Mutating a nanobody against small ubiquitin-related modifier

The target is small ubiquitin-related modifier (SUMO) from asterids, possibly a single domain of it: MDVCCLQDGNELFFRIRRSTQLKKLMGAYCDRQSMELNSVAFLFDGRRLRAEQTPHELEMEDGDEIDAMLHQTGGASA

The starting nanobody, numbered sequentially along the chain like the target, is: QVQLVESGGGLVQPGGSLRLSCAASGFTLSNYVASWVRQAPGEGFEWVSSIDRRGGTEDGDSAKGRFTTSRDDAKNTLYLQMSNLQPEDTGVYYCATSEDEDIMPLGPSWGQGTQVTVSS

All structures and changes in binding described here are computed predictions, not measurements.

In round 1, M104I yields a binder predicted to grip the target more firmly than the starting design. Met104, in the binder's CDR3 loop, makes a backbone-to-backbone hydrogen bond with Arg15 on a target strand. Ile104 keeps that bond and also packs against Arg15. Isoleucine branches at its beta carbon and favors an extended backbone, so it may suit this strand-like pairing. The mutant becomes the baseline.

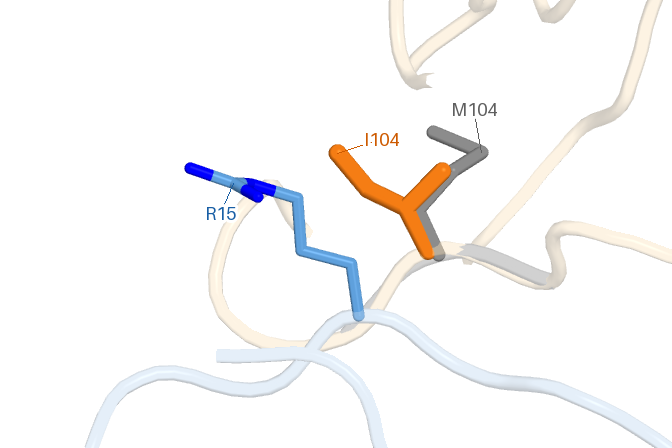
M104I beside target Arg15, with the old side chain in gray, the new one in orange and target residues in blue. Dashes in these pictures mark polar contacts in a single prediction; the text follows the consensus of the predictions, so the two can differ.

Round 2 tests I104N+P108H, after which the modelled complex shows severely impaired binding. In the baseline, Ile104 lies against target Arg15, while Pro108, also in CDR3, packs on target Leu12 and hydrogen-bonds through its backbone to target Arg32. The double mutant has no reliable pose, so its contacts cannot be read and neither mutation can be singled out. Both are dropped.

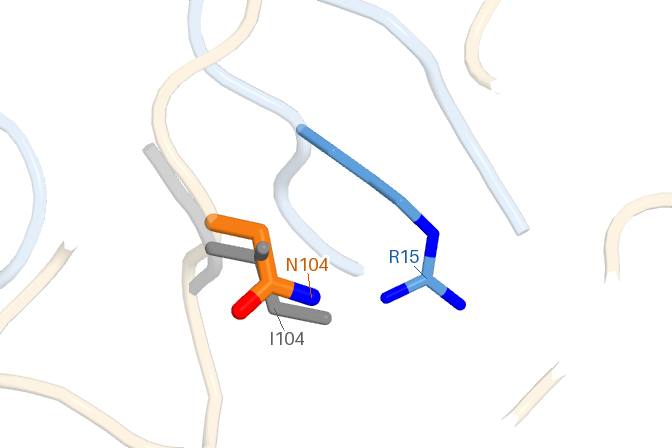
The I104N mutation with target Arg15.

Should G107T be adopted in round 3, the target is expected to be held about as tightly as by the baseline. The binder's Gly107 pairs its backbone with that of target Phe13. Threonine keeps this pairing, adds hydrogen bonds to the Phe13 backbone and target Arg32, and packs on Arg32 and target Leu12. Binder Ser109 also settles against Arg32, but Pro108 loses Leu12, so the gains may be partly an exchange. Gly107 stays.

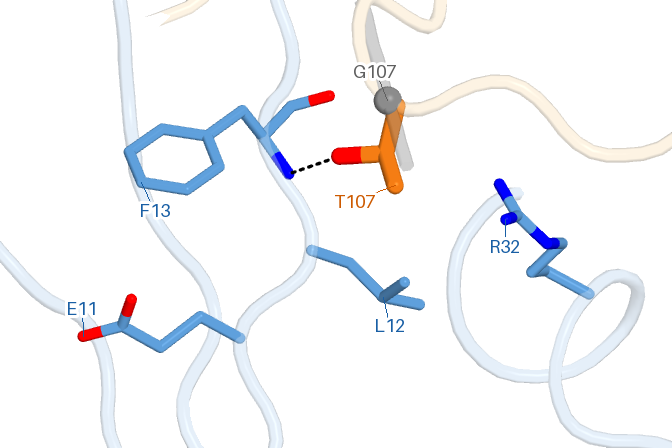
G107T with target Glu11, Leu12, Phe13 and Arg32.

In round 4, P108E gives a binder predicted to grip far less firmly than the baseline. Glu108 forms a salt bridge with target Arg32, but proline's packing on target Leu12 is gone. The binder also loses both the backbone bond from Gly107 and the packing of framework Phe45 at target Phe13. The proline ring probably holds this stretch of loop in shape, a job a flexible charged side chain does poorly. Pro108 is retained.

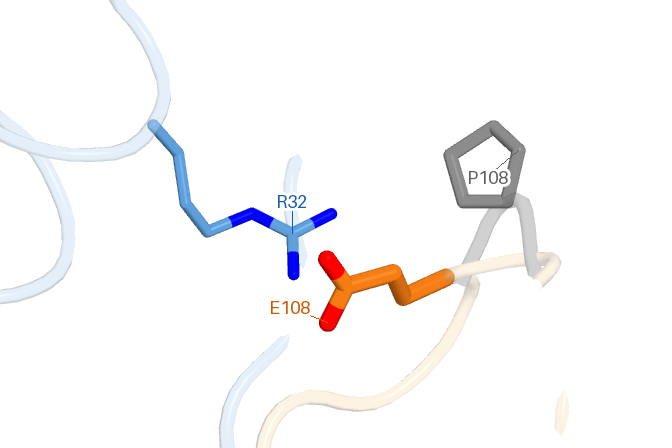
P108E with target Arg32, the old binder laid onto the new pose.

Following I103L+G107T in round 5, predicted binding is essentially unchanged. Ile103 of CDR3 sits between the target's strand residue Phe14 and its helix residues Lys24 and Leu25. Leucine keeps these contacts and also reaches target Ile16. Thr107 again takes over the contact with target Leu12 from Pro108. Since G107T alone is neutral, leucine seems to be tolerated here without a clear benefit. The baseline stands.

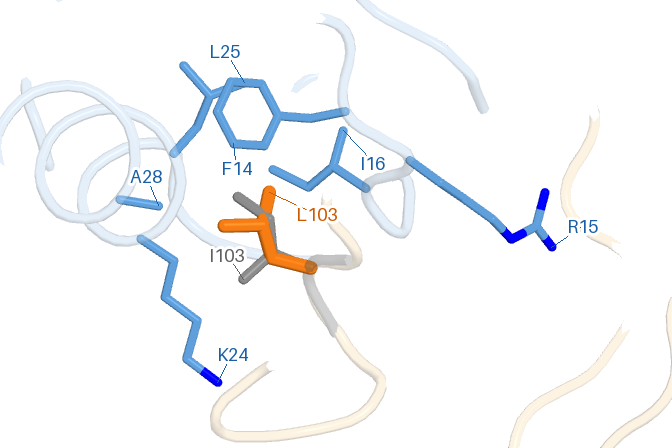
The I103L mutation among target Phe14, Arg15, Ile16, Lys24, Leu25 and Ala28.

With D100E, in round 6, the model holds the target about equally tightly. Asp100 of CDR3 forms a salt bridge with target Lys24, and the longer glutamate keeps it and adds packing. Nearby, binder Asp102 trades its salt bridge and backbone bond with target Arg17 for packing there and a hydrogen bond to target Thr20. Binder Glu99 also comes close to the like charge of target Asp31. These shifts appear to cancel, and Asp100 stays.

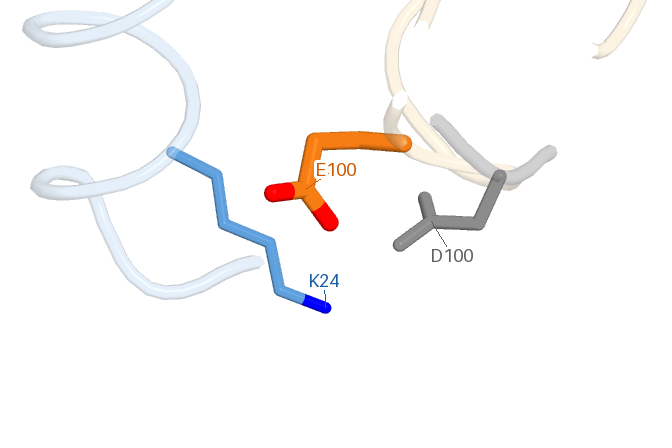
D100E beside target Lys24.

In round 7, P105I produces a binder with a weaker predicted grip than the baseline. Pro105 of CDR3 packs on target Phe14. Isoleucine does too, and it also reaches Ala28 and Arg32 on the target helix, with a backbone hydrogen bond to the latter. Elsewhere, binder Glu58 gains a salt bridge to target Arg15, and Ile103 touches target Ile16. These added contacts do not explain the decline, though losing proline's rigidity might. The mutation is set aside.

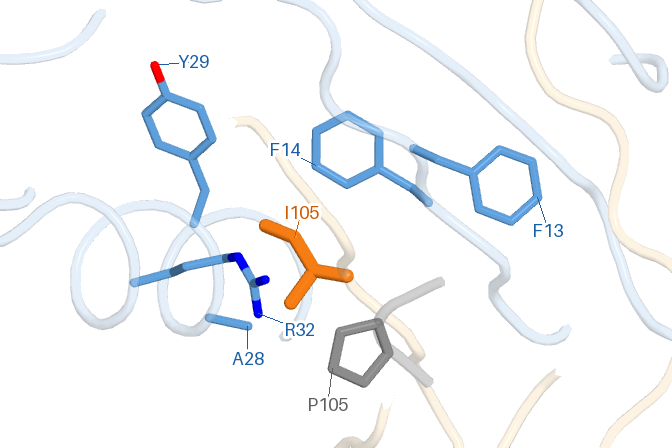
P105I with target Phe13, Phe14, Ala28, Tyr29 and Arg32.

After I104F+G107W in round 8, computed binding is greatly impaired. Both original residues make backbone bonds to the target strand, Ile104 at Arg15 and Gly107 at Phe13. The mutant cannot be placed on the target with confidence. Aromatic rings may crowd this close pairing, but their separate effects are unknown. Neither is kept.

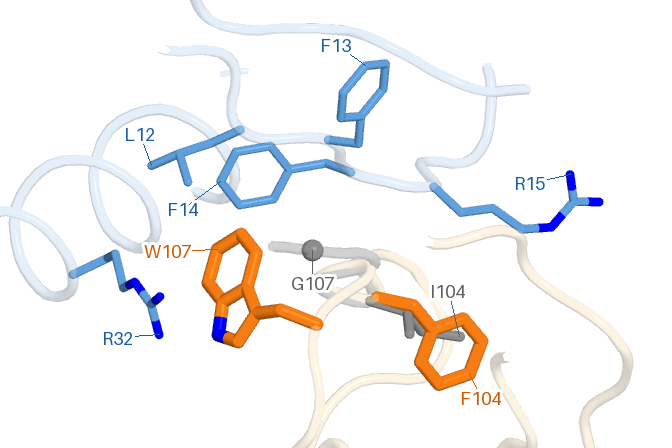
I104F+G107W with target Leu12, Phe13, Phe14, Arg15 and Arg32.

Should I104L be adopted in round 9, the target is predicted to be held more weakly. Leucine makes the same backbone bond and packing with target Arg15 as isoleucine, so the contacts do not account for the difference. Like methionine, however, it lacks a beta branch, which fits the idea that this position prefers a strand-forming residue. Ile104 remains.

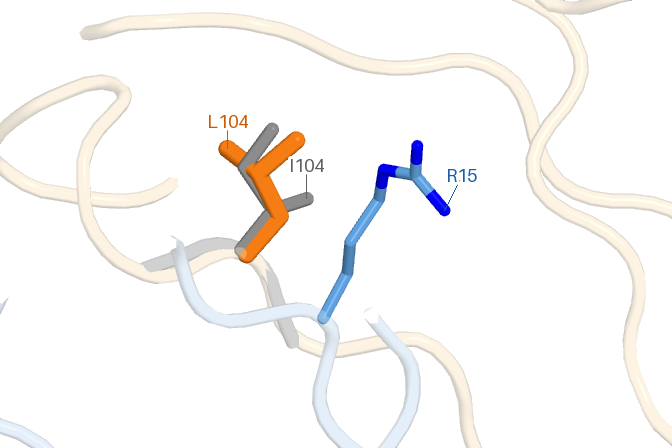
I104L beside target Arg15.

In round 10, D100V+S109G yields a binder expected to grip much less firmly than the baseline. Val100 touches target Lys24 but cannot form a salt bridge with it. Position 109 of CDR3 only grazes target Arg32, whether serine or glycine. Binder Asp102 shifts as in round 6, giving up its salt bridge and backbone bond to target Arg17, and Ile103 gains target Ile16. The missing charge at 100 is a plausible cause, but glycine could also loosen the loop. Both mutations are discarded.

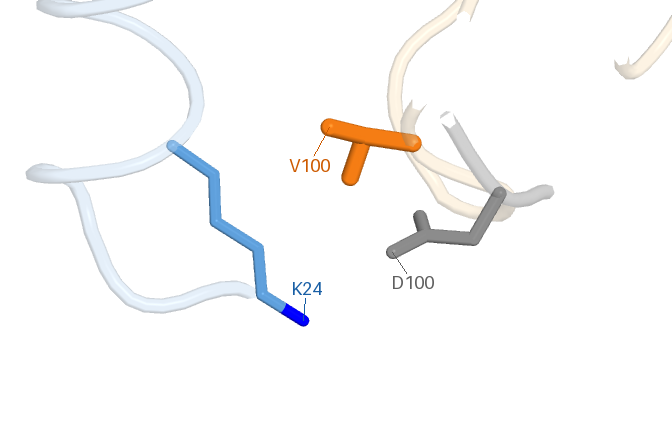
The D100V mutation beside target Lys24.

Following R54Y+I104M in round 11, the complex shows reduced binding in the model. Position 54, in CDR2, has no lasting contact with the target as either arginine or tyrosine. Restoring Met104 keeps the backbone bond to target Arg15 but removes the packing. That agrees with round 1, although a contribution from Tyr54 cannot be excluded. The baseline is unchanged.

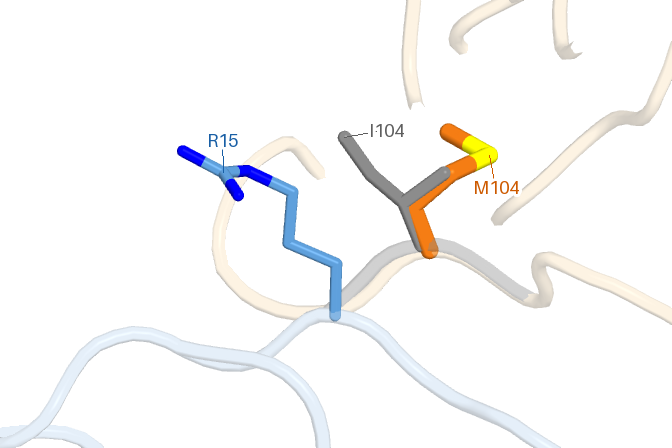
The I104M mutation beside target Arg15.

If P108D is adopted in round 12, the predicted hold on the target becomes far weaker. Asp108 keeps the backbone bond to target Arg32 and adds a salt bridge and packing there, and binder Pro105 also meets Arg32. Yet position 108 leaves target Leu12, and binder Gly107 again loses its bond to target Phe13. As with glutamate, pairing charges with Arg32 does not seem to repay the disruption. Pro108 stays.

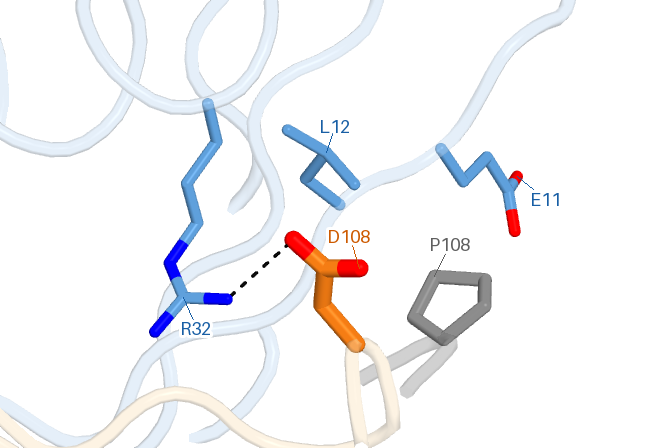
P108D with target Glu11, Leu12 and Arg32.

In round 13, P108A gives a binder predicted to grip less firmly than the baseline. Alanine loses target Leu12 and only brushes target Arg32, and the bond from binder Gly107 to target Phe13 disappears once more. Because a small neutral residue also does this, the proline itself seems to matter, with the acids adding a further penalty. The mutation is dropped.

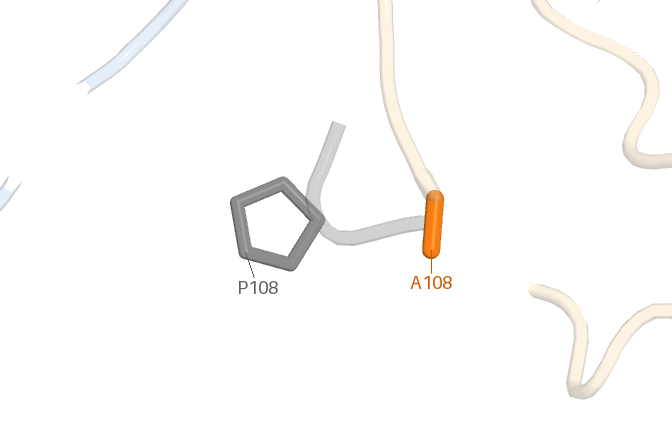
P108A, with the old binder laid onto the new pose and no target residue near enough to draw.

Round 14 brings D102W, and modelled binding falls steeply. Asp102 of CDR3 forms salt bridges with target Arg17 and Lys24, bonds to the Arg17 backbone and packs on target Thr20. Tryptophan touches the same residues but makes none of the polar bonds. Binder Ile103 gains target Ile16 and Thr20, while farther away Phe45 and Gly107 lose target Phe13 and Pro108 loses target Leu12. A bulky, uncharged ring in this basic patch appears to unsettle the whole loop. Asp102 is retained.

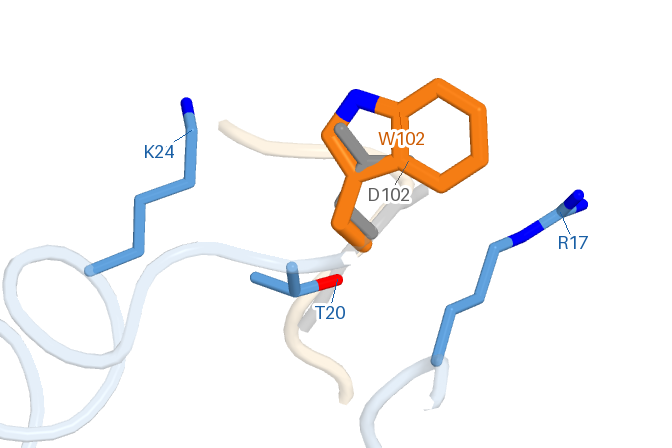
D102W with target Arg17, Thr20 and Lys24.

Should G107A+P108E be adopted in round 15, the target is expected to be held much more weakly. Ala107 lacks glycine's backbone bond to target Phe13 and scarcely reaches it, and binder Phe45 loses it too. Glu108 forms its salt bridge with target Arg32, which binder Pro105 now also touches. P108E alone does similar damage, so alanine offers no rescue and its own effect is unclear. Neither is carried forward.

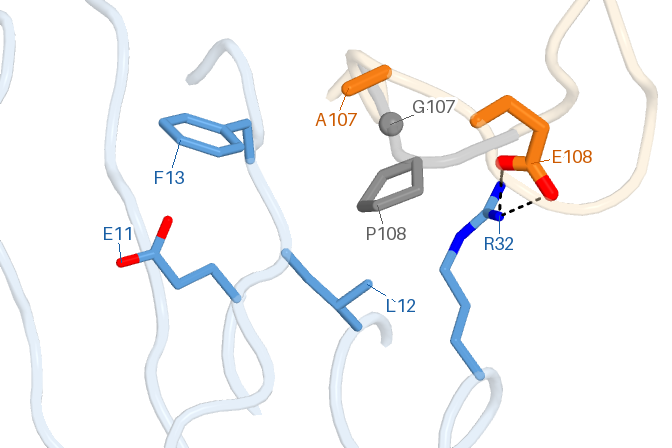
G107A+P108E with target Glu11, Leu12, Phe13 and Arg32.

In round 16, D102E yields a binder predicted to grip about as firmly as the baseline. Glu102 keeps the backbone bond to target Arg17, hydrogen-bonds to target Thr20, and packs on Thr20 and target Lys24. Aspartate's salt bridges are lost at no evident cost, suggesting that an acidic, polar side chain matters more here than an exact ion pair. Asp102 stays.

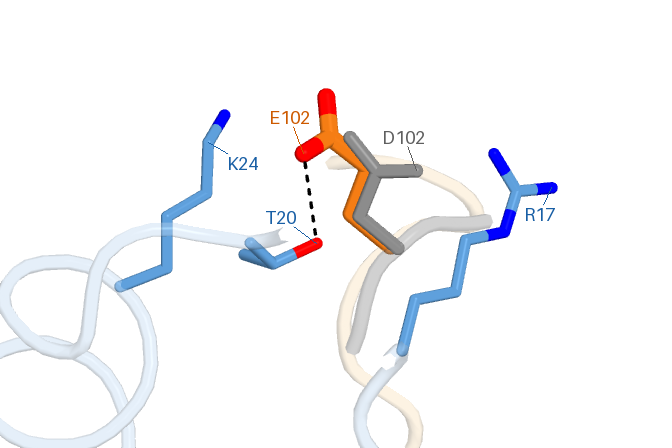
D102E with target Arg17, Thr20 and Lys24.

Following G56R+I103L in round 17, the complex shows improved predicted binding. Leu103 again adds Ile16 to its contacts with target Phe14, Lys24 and Leu25. Position 56, in CDR2, makes no persistent target contact before or after. The same leucine brings no gain alongside Thr107 in round 5, and G56R is not tested alone, so the credit belongs to the pair. Both mutations enter the baseline.

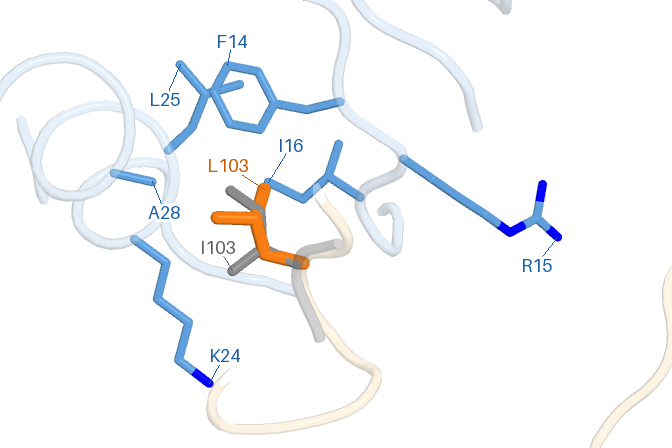
The I103L mutation among target Phe14, Arg15, Ile16, Lys24, Leu25 and Ala28.

With L103W, in round 18, the predicted hold is far weaker than that of the new baseline. Tryptophan still packs on target Phe14, Ile16 and Lys24, but it exchanges Leu25 for Ala28, while binder Asp102 gains a backbone bond to target Thr20. The ring is probably too large to sit between strand and helix as leucine and isoleucine do. Leu103 remains.

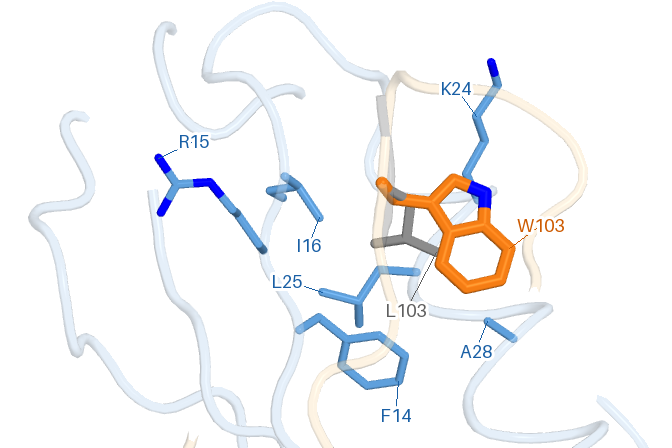
L103W among target Phe14, Arg15, Ile16, Lys24, Leu25 and Ala28.

In round 19, P105I+G107T gives a binder expected to grip about as firmly as the baseline. Ile105 packs on target Phe14 as proline does. Thr107 lacks the backbone-to-backbone bond with target Phe13, but still hydrogen-bonds to that backbone and to target Arg32, and it takes over target Leu12 from Pro108. Binder Leu106 loses its contact with target Asp2. The penalty of round 7 does not recur, which could reflect either Thr107 or the changed baseline. The pair is not adopted.

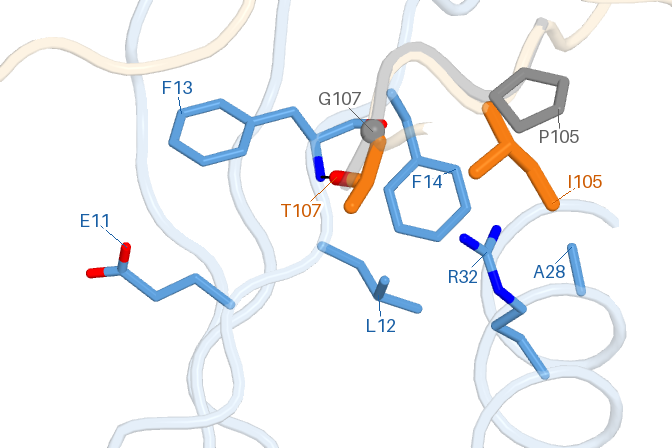
P105I+G107T with target Glu11, Leu12, Phe13, Phe14, Ala28 and Arg32.

The best design overall carries G56R+I103L+M104I. It has a confidently modelled interface and is predicted to bind far better than the starting nanobody. Its sequence is: QVQLVESGGGLVQPGGSLRLSCAASGFTLSNYVASWVRQAPGEGFEWVSSIDRRGRTEDGDSAKGRFTTSRDDAKNTLYLQMSNLQPEDTGVYYCATSEDEDLIPLGPSWGQGTQVTVSS

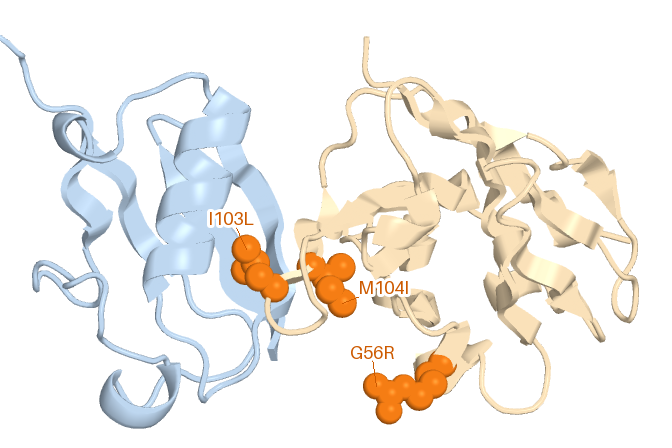
The final complex, with the target in pale blue, the binder in pale orange and the side chains that differ from the start as orange spheres.

For this target, the predictions favor a CDR3 that lies along the strand from Leu12 to Arg17 and pairs with its backbone through binder positions 102, 104, 106 and 107. Binder Leu106 packs on target Asp2, Phe13, Phe14 and Arg15. The framework residues Phe45, Trp47 and Trp110 rest on target Phe13, Arg15 and Arg32, respectively. These positions outside CDR3, and Leu106, are not varied, so their preferences remain unknown.

Within the loop, the predictions favor acidic residues at 100 and 102, facing target Lys24 and Arg17. They favor a medium-sized aliphatic side chain at 103, between strand and helix, and isoleucine over leucine or methionine at 104. Proline is strongly preferred at 108 and is the safer choice at 105, while 107 accepts glycine or threonine. Arg56 accompanies Leu103 in a predicted gain that its contacts do not explain. The changes to avoid are tryptophan at 102 or 103 and trading Pro108 for a salt bridge to target Arg32. Removing the charge at 100 and placing aromatic rings at 104 and 107 also look risky, though these are tested only in combinations.